# Tuning a minibinder against an Enterococcus HD domain-containing protein

The starting design is an 86-residue minibinder that rests its third helix and a loop against a mostly helical surface of its target, an HD domain-containing protein from Enterococcus. Every structure and binding outcome here comes from computation, not measurement.

Target sequence: MNAIEKRIQFLVEADKLKSILRQSTLIYDRNQRENDAEHTWHLTLCALLLAEHVATEGQVDLLRALKMLIIHDMVEIEAGDTYCYDEAGYLDKVQREREAATSLFSTLPSEQYDEFMALWEEFEEMATVEAKYAAAIDRLQPVLQIYYCDGNTWLENNIDVERELKRNEVIKEIMPEVWDYVRKLIDDAVNKGWLKQ

Starting binder: GLSAADQAFLKAVKGNRLPDIDVDDPDDLEEQLAKAEANLAKVEAKLAELEKNGADDDDYMQFRIARYDLKWLIRQIKKFLKEAAQ

Predicted structure:
């Protein structure tokens, strides 16, 4: 296949994200689970609107952060969900997600494979300001989604506040003013009984 | 097309998976690190050869995949070596 054909086939494969359902529901249609494509679109909008709130010296490469967000969940086409409490299960999960990324992105032309693997690895390592910003956005969006669905997903999964705060620590680090808003929502959710203490 | 030796090498590289390494054993980590670094050097040399000879993208891609997998594996091993030194 030539480069155009490889890219078109990748776009065809990416359509599968529209069928991968998340736990959260749509704010204005609570009978409908959000899919990975809807989630990804909403993440990119969040990243466009909130970039000025990043607490860092110098400029954030917004395009790089957007690229990471667009591709980060694509491994779910092949990997599926794995939940693990032990280190052996964790290493297997890490390896399987890596294998999924390789299998998926290697269908692209080789230079684009290099780019997508680098972006995916940067996002997973969460060491650069761009990756931390992308991760913060990826944490923030579900908090907003669930809060404005009256805490339904938190209630259904019996989520405690300590676990929610821990998961969202990157927001505090990279966007402290946005964290102030998120903290108010979490406190209100606890008061309403949506998050367990 | 890739030679039989190249195919055997790529298969061996793919067979070196993170879950098969004893991450609590510094001697195993050091052994696996040395092996991965040696393999990465071979992959880099092969990529340079393929680029110079104008190999097609599909042959080049197989060694690009191996390079990324080895670089990733090396980073993981180094992280565990740092933790084991505690």
């Amino acid at each position: 296949m030539n480069a155009i054909e490889k890219r078109i086939q990748f776009l065809v494969e990416a359509d599968k994200l529209k069928s991968i359902l998340r736990q959260s529901t749509l704010i204005y249609d609570r009978n409908q689970r959000e899919n990975d494509a809807e989630h990804t679109w909403h993440l990119t909008l969040c990243a466009l609107l909130l970039a000025e709130h990043v607490a860092t010296e110098g400029q954030v490469d917004l395009l790089r952060a957007l690229k990471m967000l667009i591709i980060h969940d694509m491994v779910e086409i092949e990997a599926g969900d794995t939940y693990c409490y032990d280190e052996a299960g964790y290493l297997d999960k890490v390896q399987r997600e890596r294998e999924a990324a390789t299998s998926l992105f290697s269908t692209l032309p080789s230079e684009q494979y290099d780019e997508f693997m680098a972006l995916w690895e940067e996002f997973e390592e969460m060491a650069t300001v761009e990756a931390k910003y992308a991760a913060a956005i990826d944490r923030l969006q579900p908090v907003l989604q669930i809060y404005y669905c009256d805490g339904n997903t938190w209630l259904e999964n019996n989520i405690d506040v300590e676990r929610e705060l821990k998961r969202n620590e990157v927001i505090k680090e990279i966007m402290p003013e946005v964290w102030d808003y998120v903290r108010k929502l979490i406190d209100d959710a606890v008061n309403k009984g949506w998050l367990k203490q | 097309g890739l030679s039989a030796a190249d195919q055997a090498f790529l298969k061996a590289v793919k067979g070196n998976r993170l879950p098969d390494i004893d991450v609590d054993d510094p001697d195993d980590l050091e052994e696996q690190l040395a092996k991965a670094e040696a393999n990465l050097a071979k992959v880099e040399a092969k990529l340079a050869e393929l680029e110079k000879n104008g190999a097609d993208d599909d042959d080049y891609m197989q060694f690009r995949i191996a390079r990324y997998d080895l670089k990733w594996l090396i980073r993981q091993i180094k992280k565990f070596l740092k933790e084991a030194a505690q």

The binder's loop lies against target L91, Q95 and E99. Helix 3 sets I65, Y68 and W72 onto the target between V94 and M117, amid salt bridges to target K6, R98, D114, E121 and E125. Each round mutates the current lead, the best binder so far.

## 1. P19S

Binder loop residue P19 rests against target Q95. Does P19S damage the interface?

Yes, predicted binding suffers, and the starting design stays. The variant cannot be placed reliably on the target. Proline's ring may hold the loop in a shape that the more flexible serine does not maintain.

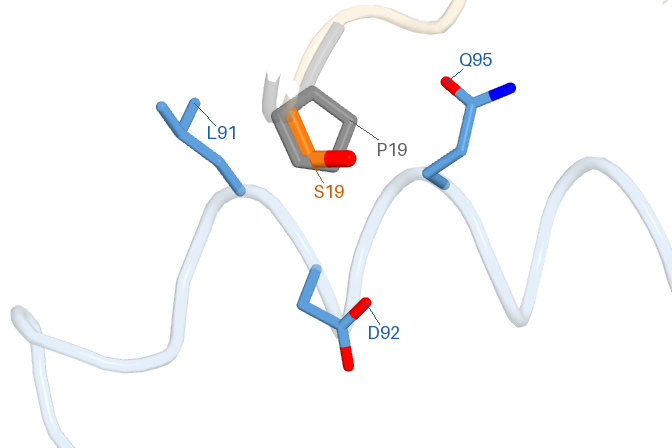
P19S near target L91, D92 and Q95, with the old side chain gray, the new one orange and target residues blue. Throughout, dashed lines are the polar contacts of just the one model drawn; a bond that most other predictions lack is treated as absent in the text.

## 2. M61Q

On helix 3, M61 touches target S110 and Y113. Does M61Q leave affinity unchanged?

No, predicted affinity actually increases, and this variant becomes the current lead. Q61 touches only target S110, while binder D57 loses its hydrogen bonds to S110 and binder D58 its salt bridge to target K6. These losses do not explain the gain.

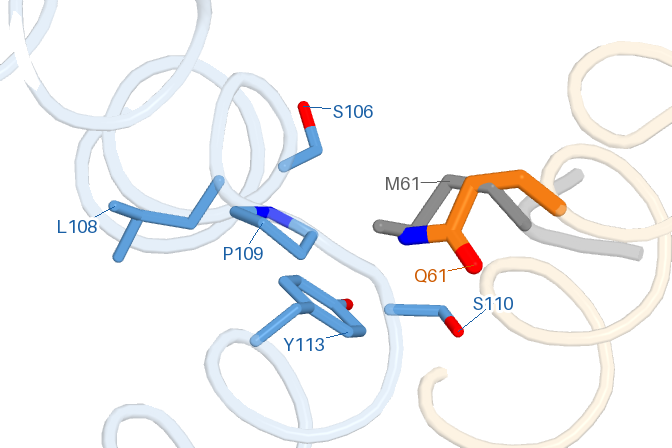
M61Q beside target S106, L108, P109, S110 and Y113.

## 3. K79Q

Late in helix 3, K79 forms a salt bridge with target E125. Does K79Q retain, exceed or fall short of the current lead's binding?

It is predicted to fall short. Q79 makes no lasting target contact, probably because a neutral amide lacks lysine's attraction to glutamate.

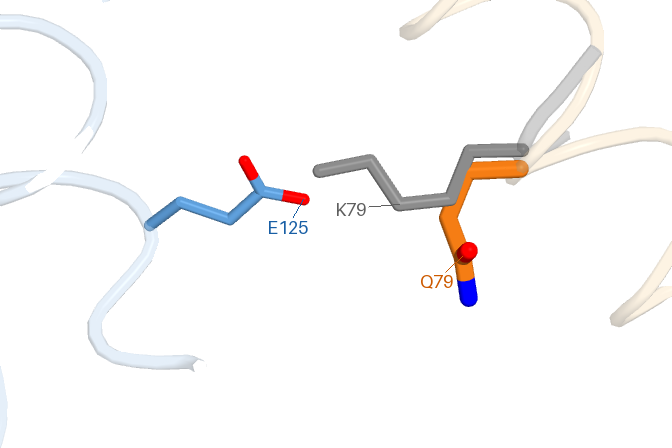
K79Q near target E125.

## 4. D69R and F80K

In helix 3, D69 pairs with target R98, and F80 leans on target L91. How does a variant with D69R and F80K compare with the current lead?

Its predicted binding is far weaker, with no dependable bound arrangement. R69 may repel target R98, and K80 may cover L91 poorly, but the effects cannot be separated.

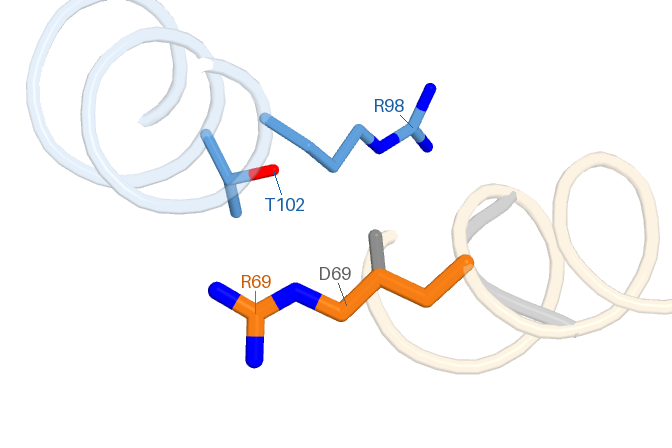
D69R near target R98 and T102, with the variant overlaid on the earlier design's pose.

## 5. R17N and V23F

In the binder's loop, R17 touches target Q95 and pairs with target E99, while V23 meets target L91. Do R17N and V23F damage the interface?

Yes, predicted binding suffers greatly, and the binder's placement becomes uncertain. Phenylalanine may be too bulky for valine's spot, though neither mutation is tested alone.

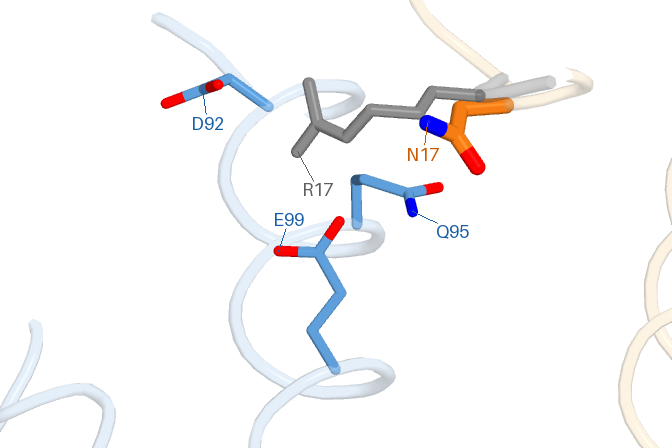
R17N near target D92, Q95 and E99.

## 6. R17P and Y68W

Binder R17 contacts target Q95 and E99. Midway along helix 3, Y68 lies against target Y113 and D114 and shares a backbone hydrogen bond with target R98. Do R17P and Y68W leave affinity intact?

Yes, predicted affinity is about the same, so the current lead stays. P17 keeps Q95 but loses the E99 salt bridge. The larger W68 keeps tyrosine's contacts, reaches target M117, A118 and E121, and hydrogen-bonds to D114. The effects could be small or could cancel.

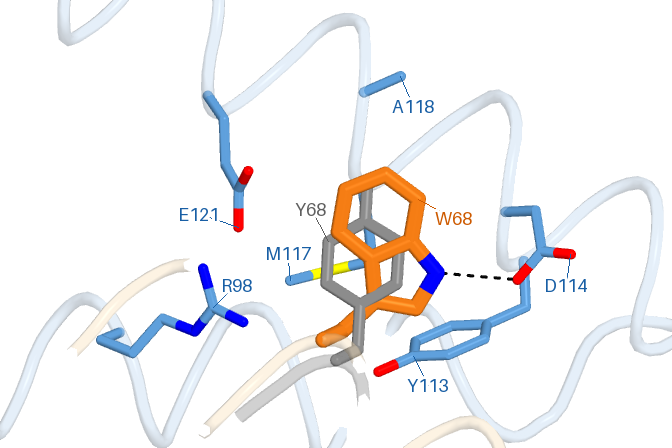
Y68W among target R98, Y113, D114, M117, A118 and E121.

## 7. Q61I and Y68R

Binder Q61 touches target S110, and Y68 covers target Y113 and D114. With Q61I and Y68R, does the variant retain, exceed or fall short of the current lead's binding?

It falls far short in the prediction, which yields no trustworthy pose. Replacing a central aromatic ring with a flexible, charged chain is a plausible cause, but isoleucine may contribute.

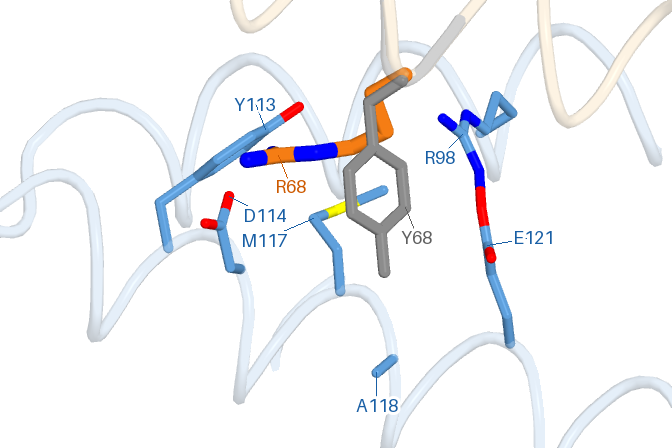
Y68R overlaid on the earlier design's pose, near target R98, Y113, D114 and M117.

## 8. D69P

Binder D69 offers its negative charge to target R98. How does D69P compare with the current lead in affinity?

Its computed affinity is far lower, and its position on the target is unresolved. Proline probably distorts helix 3 and, like arginine in round 4, removes the acidic partner of R98.

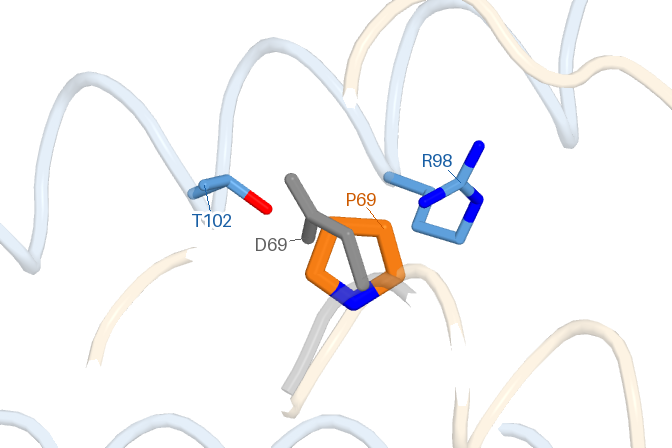
D69P near target R98 and T102.

## 9. P19G

In the current lead, P19 sits against target D92 and Q95. Does P19G damage the interface?

Yes, binding is expected to suffer. G19 only grazes target L91 and D92, and binder W72 loses contact with target Q95. Together with the serine result, this suggests that the loop benefits from proline's rigidity.

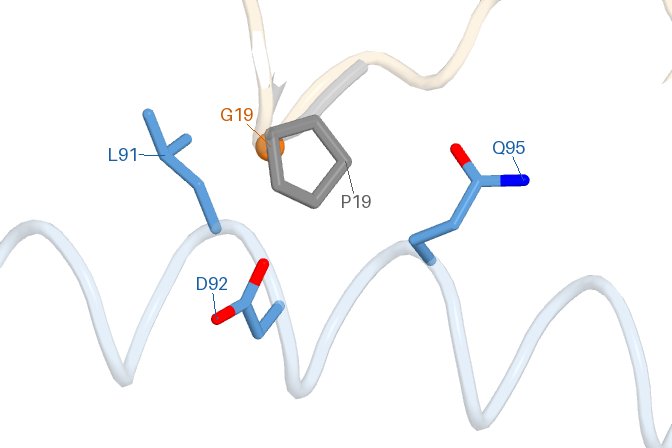
P19G near target L91, D92 and Q95.

## 10. R17P

Binder R17 lies along target Q95 and forms a salt bridge with target E99. Does R17P alone leave affinity intact?

Yes, predicted affinity holds, though the mutation is not carried forward. P17 retains only Q95, binder L18 gains target V94, and binder V23 loses target L91. The E99 bridge appears dispensable, perhaps offset by renewed bridges from binder D57 and D58 to target K6.

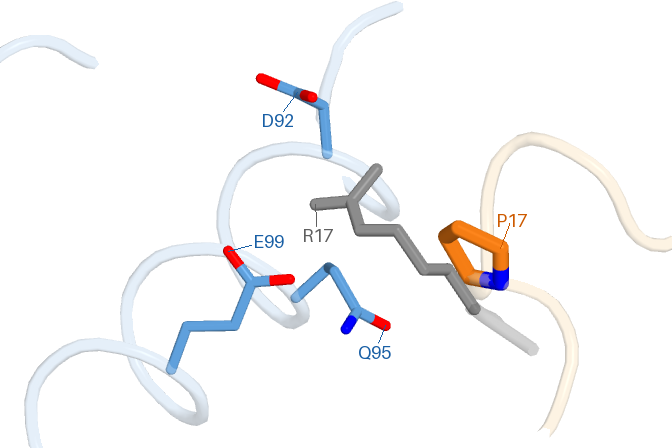
R17P near target D92, Q95 and E99.

## 11. R64A

On helix 3, R64 pairs with target D114. Does R64A retain, exceed or fall short of the current lead's binding?

Its modelled binding falls short. A64 merely brushes target Y113 and D114. Alanine probably lacks the reach and polar groups useful here, and renewed bridges to target K6 do not make up the difference.

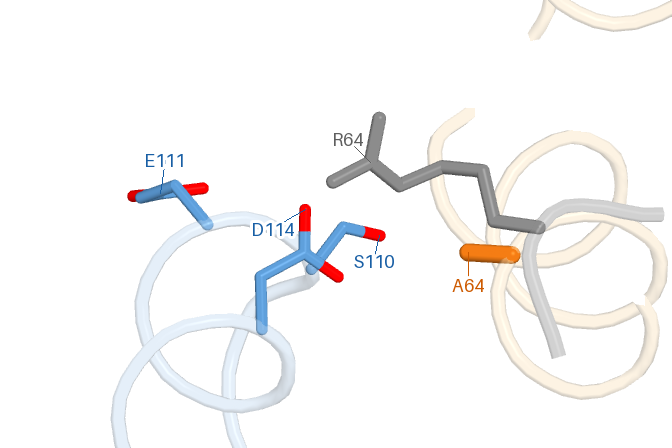
R64A near target S110, E111 and D114.

## 12. L18Y

Binder loop residue L18 nestles against target L91 and makes a backbone hydrogen bond to target Q95. How does L18Y compare with the current lead?

It is predicted to bind far less well, and no convincing complex emerges. Tyrosine's longer, rigid side chain may not fit where leucine does.

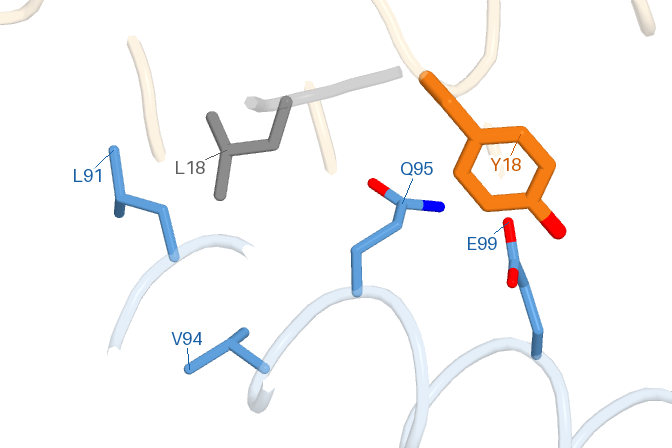
L18Y overlaid on the earlier design's pose, near target L91, V94, Q95 and E99.

## 13. I65M

On helix 3, I65 presses against target S106 and Y113. Does I65M damage the interface?

Yes, predicted binding weakens. M65 touches target S103 and S106 but leaves Y113. Compact, branched isoleucine seems to fit beside that ring better than flexible methionine.

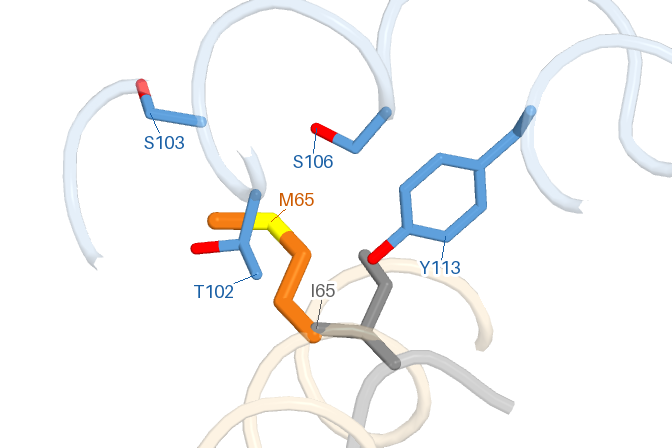
I65M among target T102, S103, S106 and Y113.

## 14. Y60I and Y68W

On helix 3, Y60 has no persistent target contact, while Y68 meets target R98, Y113 and D114. Do Y60I and Y68W leave affinity unchanged?

No, predicted affinity rises greatly, and both mutations enter the current lead. W68 again adds target M117, A118 and E121 and a hydrogen bond to D114. I60 only skims target S110, while binder D57 gains a bridge to target K6 and hydrogen bonds to S110.

Tryptophan's broader coverage may help, but rounds 6 and 10 show no clear benefit from it alongside P17. Y60I may help seat the helix, or the pair may act together; neither is tested alone.

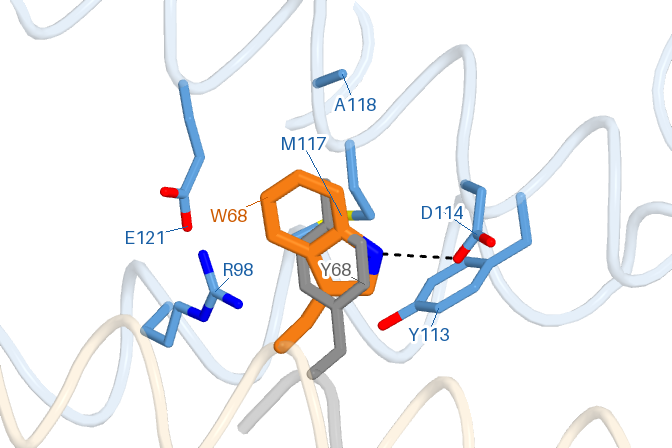
Y68W among target R98, Y113, D114, M117, A118 and E121.

## 15. R67K

On helix 3, R67 forms a salt bridge with target D114. Does R67K retain, exceed or fall short of the current lead's binding?

It exceeds it in the prediction and is carried forward. K67 keeps the bridge, while binder R64 trades its own D114 bridge for a hydrogen bond to the backbone of target S110. Binder D69 gains a hydrogen bond to target T102, and binder R75 reaches target E124. Lysine's smaller charged tip may let its neighbors settle differently.

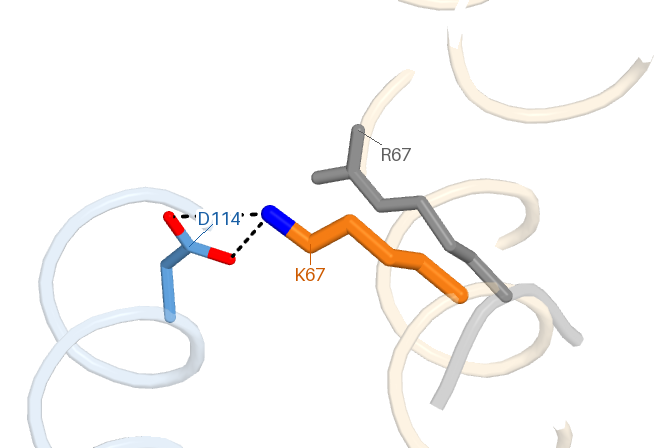
R67K beside target D114.

## 16. L70S

L70, also on helix 3, makes no sustained contact with the target. How does L70S compare with the current lead in affinity?

Predicted affinity matches closely, and the mutation is not kept. S70 also stays off the target, which probably explains the tolerance.

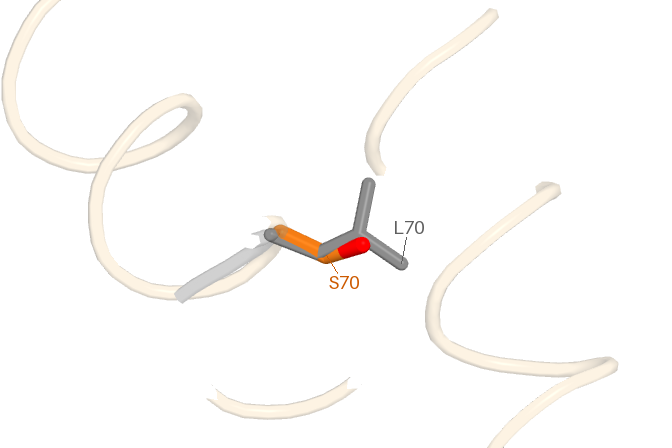
L70S, with no target residue close enough to be drawn.

## The final design and what the predictions favor

The best design carries Y60I, M61Q, R67K and Y68W. It has a confidently modelled interface and is predicted to bind far better than the start.

Final binder: GLSAADQAFLKAVKGNRLPDIDVDDPDDLEEQLAKAEANLAKVEAKLAELEKNGADDDDIQQFRIAKWDLKWLIRQIKKFLKEAAQ

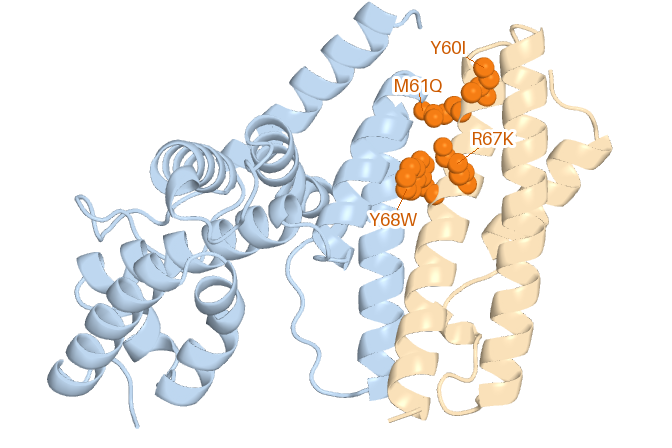
The final complex, with the target pale blue, the binder pale orange and side chains that differ from the start as orange spheres.

The predictions favor a binder helix with branched, hydrophobic I65 against target Y113 and aromatic rings at 68 and 72, although W72 is never varied. Around these, they favor glutamine at 61, acidic D69 facing target R98, lysine at 67 facing target D114, and long, basic R64 near target S110. Isoleucine at 60 is supported only together with W68. Lysine is preferred to glutamine at 79, although its bridge to target E125 is absent from the final model.

In the binder's loop, they favor leucine at 18 and rigid proline at 19, near target L91 and Q95. Binder positions 17 and 70 tolerate proline and serine, respectively. The changes to avoid are tyrosine at 18, flexibility at 19, truncation at 64, methionine at 65 and proline at 69. Paired mutations also cast doubt on extra bulk at 23 and positive charge at 68, 69 or 80.